Fitting an antibody to a Companilactobacillus helix-turn-helix protein

The surface this antibody covers is mostly helical, with hydrophobic side chains set among charged and polar ones. It belongs to a helix-turn-helix conjugative transposon-like domain-containing protein from Companilactobacillus, and the sequence may be just one domain.

Target: MNIKKDLFKAIKANDEDKILSCMQPLIFKAIKNKPINDQQDYYQELAIEIIKTSRRCPFYSGHKFESFLEKNNLLI

Starting antibody Fv: VH: EVKLVESGGGLVKPGGSLKLSCAASGFNIDGYYISWIRQTPEKRLEWVATIFPGYDEIYYPDSVKGRFTISKDNARNTLYLQMSSLRSGDTALYYCTRSLYNTYGMDVWGQGTTVTVSS VL: DVLMTQTPLSLPVSLGDQASISCRSSQSLYLYRMGSLLEWYLQKPGQSPKLLIYKASNRASGVPDRFSGSGSGTDFTLKISRVEAEDLGVYYCFQSVQFPYTFGSGTKLEIK

Predicted structure:
């Protein structure tokens, strides 16, 4: 709840550090069952896609951004 | 005033159990990451657990996984660390800490509570 | 696990000296678009640790500007430009990039 508000505020401000900080728990949850030696690569792939998606989906059309989160098990 | 207060430490025999408390005041625990950090008699700091209370996601190192469990009481704004199957290596001063995300540092630490595991 | 190696283990100084403490990690602490997740803590005698630096170089609130952090990737440095009596204690580095989160072994800053 608090994180969702902070996330959309960070997207509106184009604050990449804050976007990824808000998403850290969900990224860790998504990668925790991957082999330990691969987890940093999965982290980077997800982080890149989060930033790309946040730029293509403005905050007021967040349905596309939420769909991306769902596809990647990053649902808030 | 933002504050964390640990309690529940004591002397326990190997194989025993103990429940620590981390009471927060001045902020809501659901808005922050809460961690348990312990300091050994040799003064080394070791990470013990992190909870993201808004998600109920909890992480432990292998050294305590399966033996330690976090729970929360939102009405009391308090987290608990249930410790079981205690070993001499669990002897330490246990701190709780808060951070805004895992990226801005642990900006509040309690005073700690001492756990001694001895025969 | 990410091994955090601090040097020196003990650093004797005179008040007013510059002090420099090193922390090296066994793996890069850099995260995409977030920088290096390296923190510095000071534990004064009889006290809990206190946050000094986060993300390698950002001073926490209330930390004097004589403290500065630098470095990236695997090599990090904490500098104290003019050591004061209140700076004495044990300094720890810490990473929050990969579970398990890990601390360095500490550097004791003490008077000669």
């Amino acid at each position: 709840m608090n994180i969702k508000k902070d996330l959309f505020k960070a997207i509106k401000a184009n604050d990449e550090d804050k976007i990824l900080s808000c998403m850290q728990p969900l990224i860790f949850k998504a990668i925790k069952n991957k082999p330990i030696n691969d987890q940093q690569d999965y982290y980077q792939e997800l982080a890149i896609e989060i930033i790309k998606t946040s730029r293509r989906c403005p905050f007021y059309s967040g349905h596309k951004f939420e769909s991306f989160l769902e596809k990647n098990n990053l649902l808030i | 005033e933002v504050k964390l207060v640990e309690s529940g430490g004591g002397l326990v025999k190997p194989g025993g159990s103990l429940k620590l408390s981390c009471a927060a005041s001045g902020f809501n625990i659901d808005g922050y990451y809460i961690s348990w950090i312990r300091q050994t008699p040799e003064k080394r700091l070791e990470w013990v657990a992190t909870i993201f209370p808004g998600y109920d996601e909890i992480y432990y190192p292998d050294s305590v996984k399966g033996r330690f469990t976090i729970s929360k009481d939102n009405a009391r704004n308090t987290l608990y660390l249930q410790m079981s199957s205690l070993r001499s290596g669990d002897t330490a001063l246990y701190y709780c800490t808060r951070s805004l995300y895992n990226t801005y540092g642990m900006d509040v630490w309690g005073q700690g509570t001492t756990v001694t595991v001895s025969s | 696990d990410v091994l955090m190696t601090q040097t020196p283990l003990s650093l004797p100084v005179s008040l007013g000296d510059q002090a420099s403490i090193s922390c090296r990690s066994s793996q890069s602490l850099y995260l995409y678009r977030m920088g290096s997740l390296l923190e510095w803590y000071l534990q004064k005698p009889g006290q809990s640790p206190k946050l000094l630096i986060y993300k390698a170089s950002n001073r926490a609130s209330g930390v004097p500007d004589r403290f500065s952090g630098s470095g990236s990737g695997t090599d990090f440095t904490l500098k104290i430009s003019r050591v004061e009596a209140e700076d004495l204690g044990v300094y720890y580095c810490f990473q929050s990039v990969q579970f398990p989160y890990t601390f360095g072994s500490g550097t004791k800053l003490e008077i000669k």

All structures and outcomes here are computed, not measured in an assay. Numbering runs sequentially along each chain, without an antibody scheme. Each mutant is built on and compared with the reference, the best design so far.

1. What do heavy-chain Tyr33→Asp, Glu57→Ile, Tyr101→Asn and Tyr104→Ala do? Tyr33 rests on target Pro25, Glu57 forms salt bridges with target Lys29 and Lys32, Tyr101 hydrogen-bonds to target Asp6, and Tyr104 touches target Lys18. Prediction: they are expected to hurt badly. No reliable pose emerges, perhaps because three rings and a complementary charge disappear together.

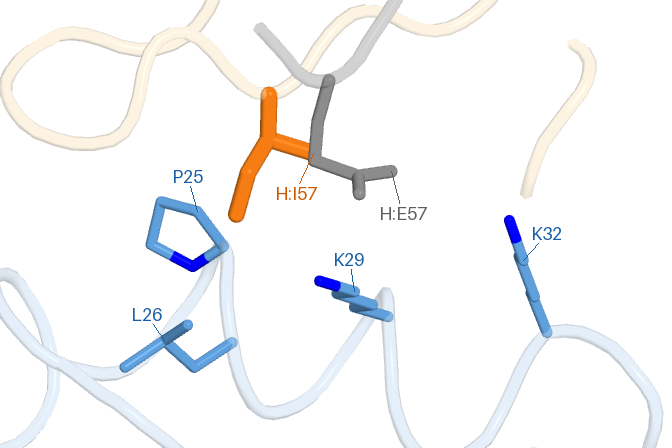
Heavy-chain Glu57→Ile near target Pro25, Lys29 and Lys32, with the old side chain gray, the new one orange and the target blue. Dashes in these pictures mark polar contacts in a single prediction; the discussion ignores those that don't recur across predictions.

2. How about heavy-chain Gly31→Lys, Tyr33→Arg and Tyr101→Leu? Gly31 has no steady contact, while the tyrosines cover target Pro25, Ser21 and Cys22. Prediction: affinity is computed to be far lower. The pose is uncertain, but leucine cannot supply tyrosine's hydrogen bond.

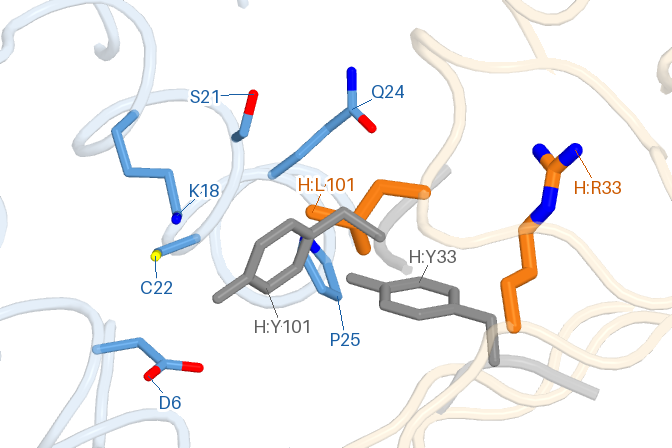
Heavy-chain Tyr101→Leu and Tyr33→Arg near target Asp6, Cys22 and Pro25.

3. What follows from heavy-chain Gly31→Ala, Tyr55→Asn and Tyr101→Arg? Gly31 is free, Tyr55 lies against target Ile3, Pro25 and Leu26, and Tyr101 reaches target Asp6. Prediction: the set is predicted to weaken binding sharply, leaving no dependable pose. Arginine could pair with Asp6, but that may not repay the loss of two rings.

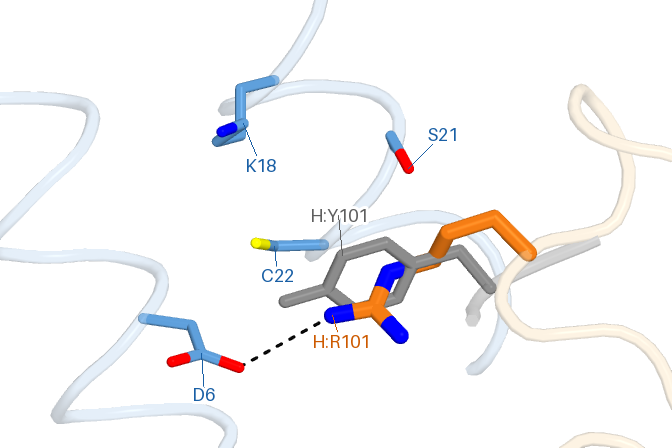
Heavy-chain Tyr101→Arg near target Asp6, Ser21 and Cys22.

4. What happens with heavy-chain Tyr55→Phe and Thr103→Trp plus light-chain Arg33→Tyr and Val97→His? Tyr55 covers target Leu26, Thr103 hydrogen-bonds to target Ser21, Arg33 pairs with target Glu16, and Val97 grazes target Phe28 and Gln40. Prediction: modelled affinity falls steeply. The placement is unresolved, though tryptophan's bulk and the missing salt bridge are plausible causes.

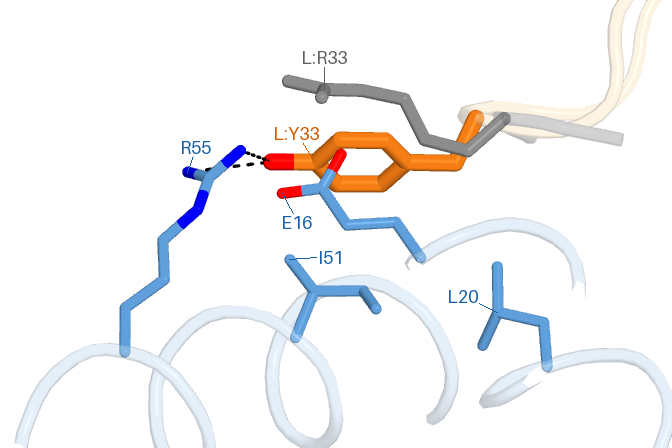
Light-chain Arg33→Tyr near target Glu16, Leu20 and Arg55.

5. How do heavy-chain Tyr33→Asn and Tyr101→Lys fare with light-chain Tyr32→Gln? These tyrosines meet target Pro25, Asp6 and the Ala47/Ile48 patch, respectively. Prediction: binding is modelled as much weaker, with no settled pose. Polar replacements probably cover the nonpolar spots poorly.

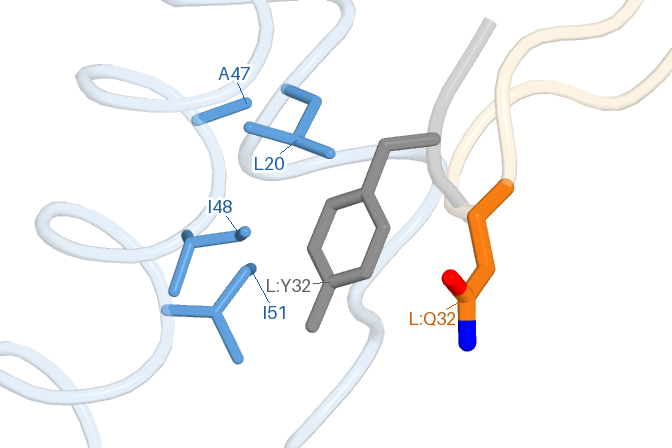
Light-chain Tyr32→Gln laid onto the earlier pose, near target Ala47, Ile48 and Ile51.

6. What about heavy-chain Tyr55→Arg and Tyr104→Phe with light-chain Phe99→Asn? The old residues touch target Leu26, Lys18 and Phe28, respectively. Prediction: predicted affinity is far lower. No clear pose appears; putting a charge and an amide against hydrophobic patches may be costly.

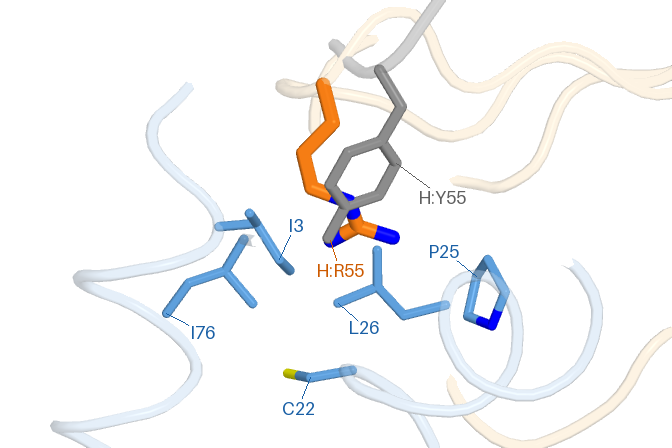
Heavy-chain Tyr55→Arg near target Ile3, Pro25 and Leu26.

7. What comes of heavy-chain Gly31→Asp, Ile58→Thr, Leu100→Asn and Thr103→Asn? Only Thr103 has a steady contact, its hydrogen bond to target Ser21. Prediction: the edits are predicted to strengthen binding, and this mutant becomes the reference. Asp31 touches target Met1 and hydrogen-bonds to the target's Asn2 backbone. Thr58 bonds through its backbone to target Lys32, Asn103 bonds to target Gln24, and Asn100 makes no steady contact. The new bonds may outweigh losses that include light-chain Lys55's salt bridge with target Asp17, but no single edit can take the credit.

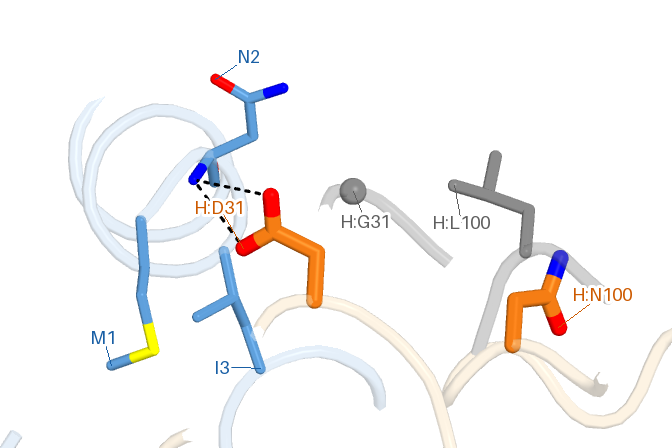
Heavy-chain Gly31→Asp and Leu100→Asn, with target Met1, Asn2 and Ile3.

8. What do heavy-chain Asp31→Leu and Asn102→Ser do alongside light-chain Tyr32→Leu? Asp31 holds target Asn2, Asn102 bonds to target Ser21, and Tyr32 contacts target Leu20, Gln44, Ala47 and Ile48. Prediction: a large drop in affinity is expected. The pose is unreliable, and leucine can replace neither aspartate's hydrogen bond nor tyrosine's broad face.

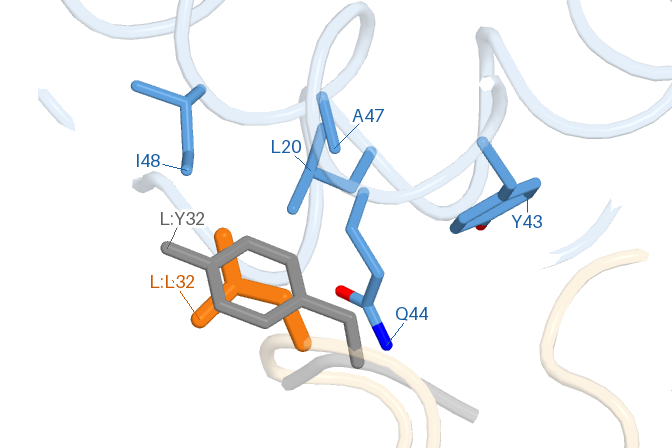
Light-chain Tyr32→Leu near target Leu20, Ala47 and Ile48.

9. How do heavy-chain Thr58→Ala, Tyr101→Phe and Asn102→Tyr combine with light-chain Met34→Gly? The first three bond to target Lys32, Asp6 and Ser21, respectively, while Met34 lies against target Asp17, Leu20 and Ser21. Prediction: they are expected to hurt greatly, and no trustworthy pose results. Losing Tyr101's hydroxyl or Met34's packing could be responsible.

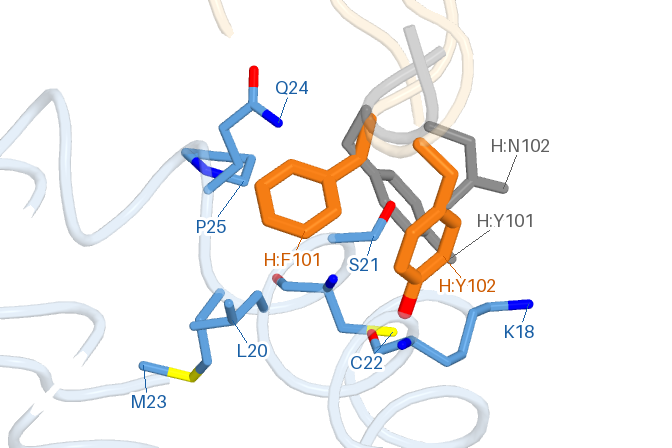
Heavy-chain Tyr101→Phe and Asn102→Tyr laid onto the earlier pose, near target Lys18, Ser21 and Cys22.

10. What about heavy-chain Asp31→Leu and Tyr59→Ser with light-chain Tyr32→Ala? The old residues meet target Asn2, Lys32 and the Ala47/Ile48 patch, respectively. Prediction: computed binding is much weaker. The placement is uncertain, but shrinking two tyrosines probably leaves surface uncovered.

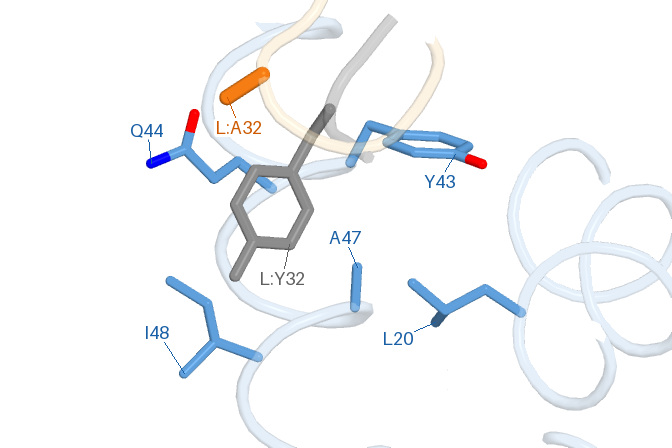
Light-chain Tyr32→Ala laid onto the earlier pose, near target Leu20, Ala47 and Ile48.

11. What happens with heavy-chain Asp31→Gly, Asn102→Ile and Asn103→Pro plus light-chain Met34→Gly? The first three hydrogen-bond to target Asn2, Ser21 and Gln24, and Met34 covers target Leu20. Prediction: this is predicted to weaken binding severely, with no firm pose. None of the new side chains can hydrogen-bond, and proline may distort the loop.

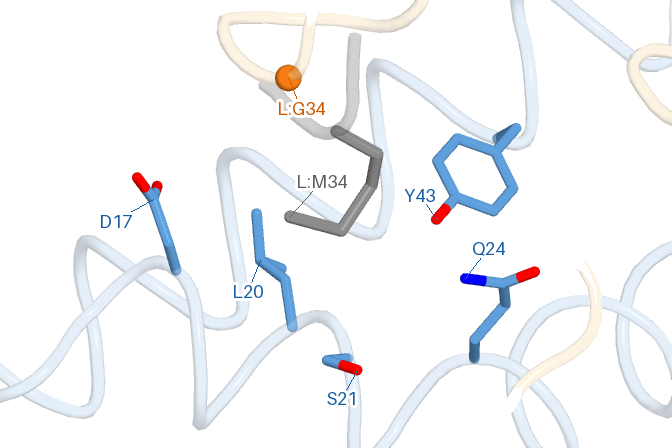
Light-chain Met34→Gly laid onto the earlier pose, near target Asp17, Leu20 and Ser21.

12. How does heavy-chain Tyr55→Ala fare with light-chain Tyr32→His and Arg33→His? Tyr55 touches target Met1, Pro25 and Leu26, and Tyr32 covers target Ile48. Arg33 pairs with target Glu16 and Asp17, though it sits near target Arg55. Prediction: expected affinity is far lower. The pose is unresolved; mostly neutral histidine is probably a poor partner for the acids, and alanine offers little packing.

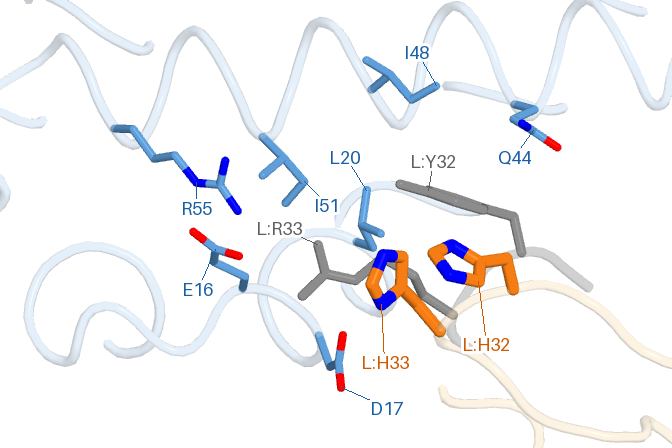
Light-chain Arg33→His and Tyr32→His laid onto the earlier pose, near target Glu16, Asp17 and Ile48.

13. What follows from heavy-chain Tyr59→Arg, Tyr101→Ala and Asn103→Asp with light-chain Gln98→Lys? The first three engage target Lys32, Asp6 and Gln24, respectively, while Gln98 brushes target Ile36 and Gln40. Prediction: modelled binding suffers heavily, and no convincing pose appears. Alanine gives up Tyr101's ring and hydroxyl, and arginine may repel Lys32.

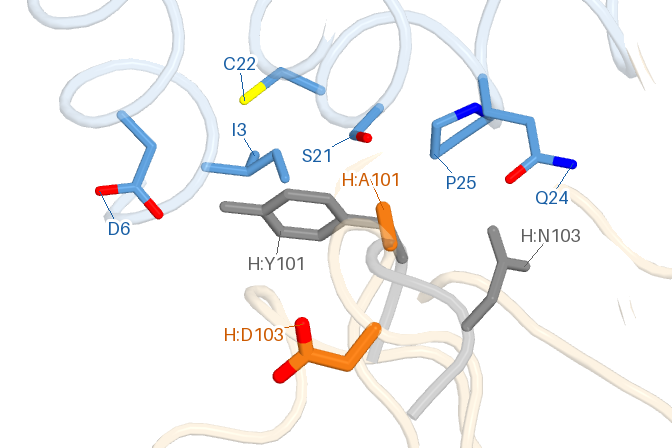
Heavy-chain Tyr101→Ala and Asn103→Asp near target Asp6, Cys22 and Gln24.

14. What do heavy-chain Ser99→Tyr, Asn102→Tyr and Tyr104→Thr do? Asn102 bonds to target Ser21, and the other two have no steady contact in the reference. Prediction: predicted affinity is higher, making this the new reference. Tyr102 hydrogen-bonds to target Asp6 and lies against it and target Lys18, while heavy-chain Tyr101 loses contact with Ser21. Tyr102's reach is a likely explanation, although Tyr99 and Thr104 could act indirectly without steady contacts. Asn102→Tyr also appears in mutant 9, so the accompanying edits evidently matter.

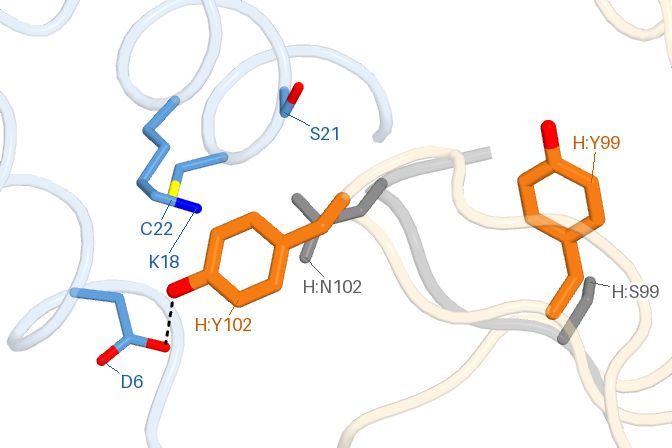
Heavy-chain Asn102→Tyr and Ser99→Tyr, with target Asp6, Lys18 and Ser21.

15. How about heavy-chain Glu57→Leu and Tyr102→Ile with light-chain Tyr32→Phe? Glu57 pairs with target Lys29 and Lys32, Tyr102 bonds to target Asp6, and Tyr32 covers target Ala47, Ile48 and Ile51. Prediction: the set is expected to hurt, and the reference stays. Leu57 touches target Pro25 and Lys29, Ile102 only skims target Lys18, Ser21 and Cys22, and Phe32 contacts target Gln44, Ala47 and Ile48. The lost salt bridges and hydrogen bonds probably outweigh new light-chain contacts with target Phe28 and Gln40.

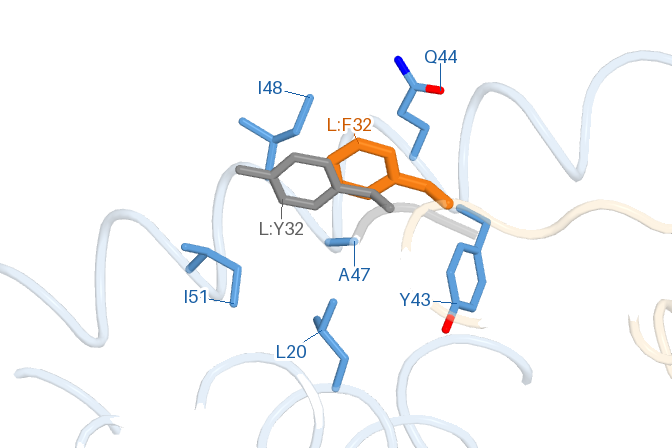
Light-chain Tyr32→Phe near target Gln44, Ala47 and Ile48.

The best design is mutant 14, which also carries the edits of mutant 7. It is predicted to bind far better than the start, with moderate confidence in the interface.

Final sequence: VH: EVKLVESGGGLVKPGGSLKLSCAASGFNIDDYYISWIRQTPEKRLEWVATIFPGYDETYYPDSVKGRFTISKDNARNTLYLQMSSLRSGDTALYYCTRYNYYNTGMDVWGQGTTVTVSS VL: DVLMTQTPLSLPVSLGDQASISCRSSQSLYLYRMGSLLEWYLQKPGQSPKLLIYKASNRASGVPDRFSGSGSGTDFTLKISRVEAEDLGVYYCFQSVQFPYTFGSGTKLEIK

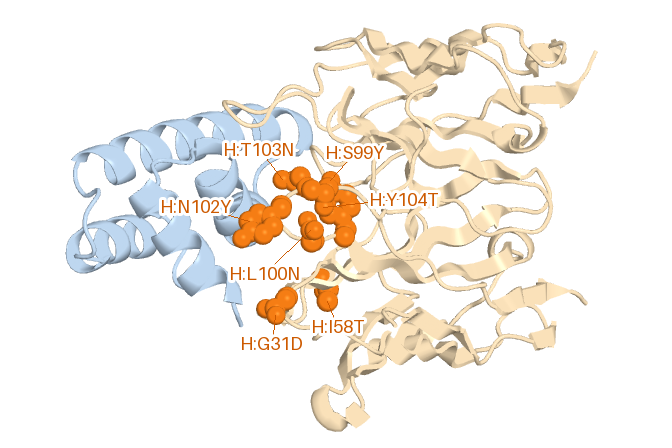
The final complex, with the target pale blue, the binder pale orange and side chains that differ from the start as orange spheres.

What does this target want? Because edits always come in groups, the preferences at single positions are inferences. The predictions favor aromatic cover on its nonpolar patches: heavy-chain Tyr33, Phe52 and Tyr55 around target Pro25, light-chain Tyr32 on target Ala47, Ile48 and Ile51, and heavy-chain Tyr59 and light-chain Phe99 on target Phe28. Light-chain Met34 adds hydrophobic cover on target Leu20.

They also favor well-placed polar groups. Heavy-chain Tyr101 and Tyr102 both hydrogen-bond to target Asp6, and heavy-chain Asp31 and Asn103 bond to target Asn2 and Gln24. An acid at heavy-chain 57 suits target Lys29 and Lys32, while light-chain Arg33 and Lys55 match target Glu16 and Asp17.

The predictions argue against shrinking the contacting rings, putting charges on the hydrophobic patches, or trading salt bridges and hydrogen bonds for purely nonpolar side chains. Above all, they favor keeping heavy-chain Tyr101, since every mutant that replaces it is predicted to bind far worse.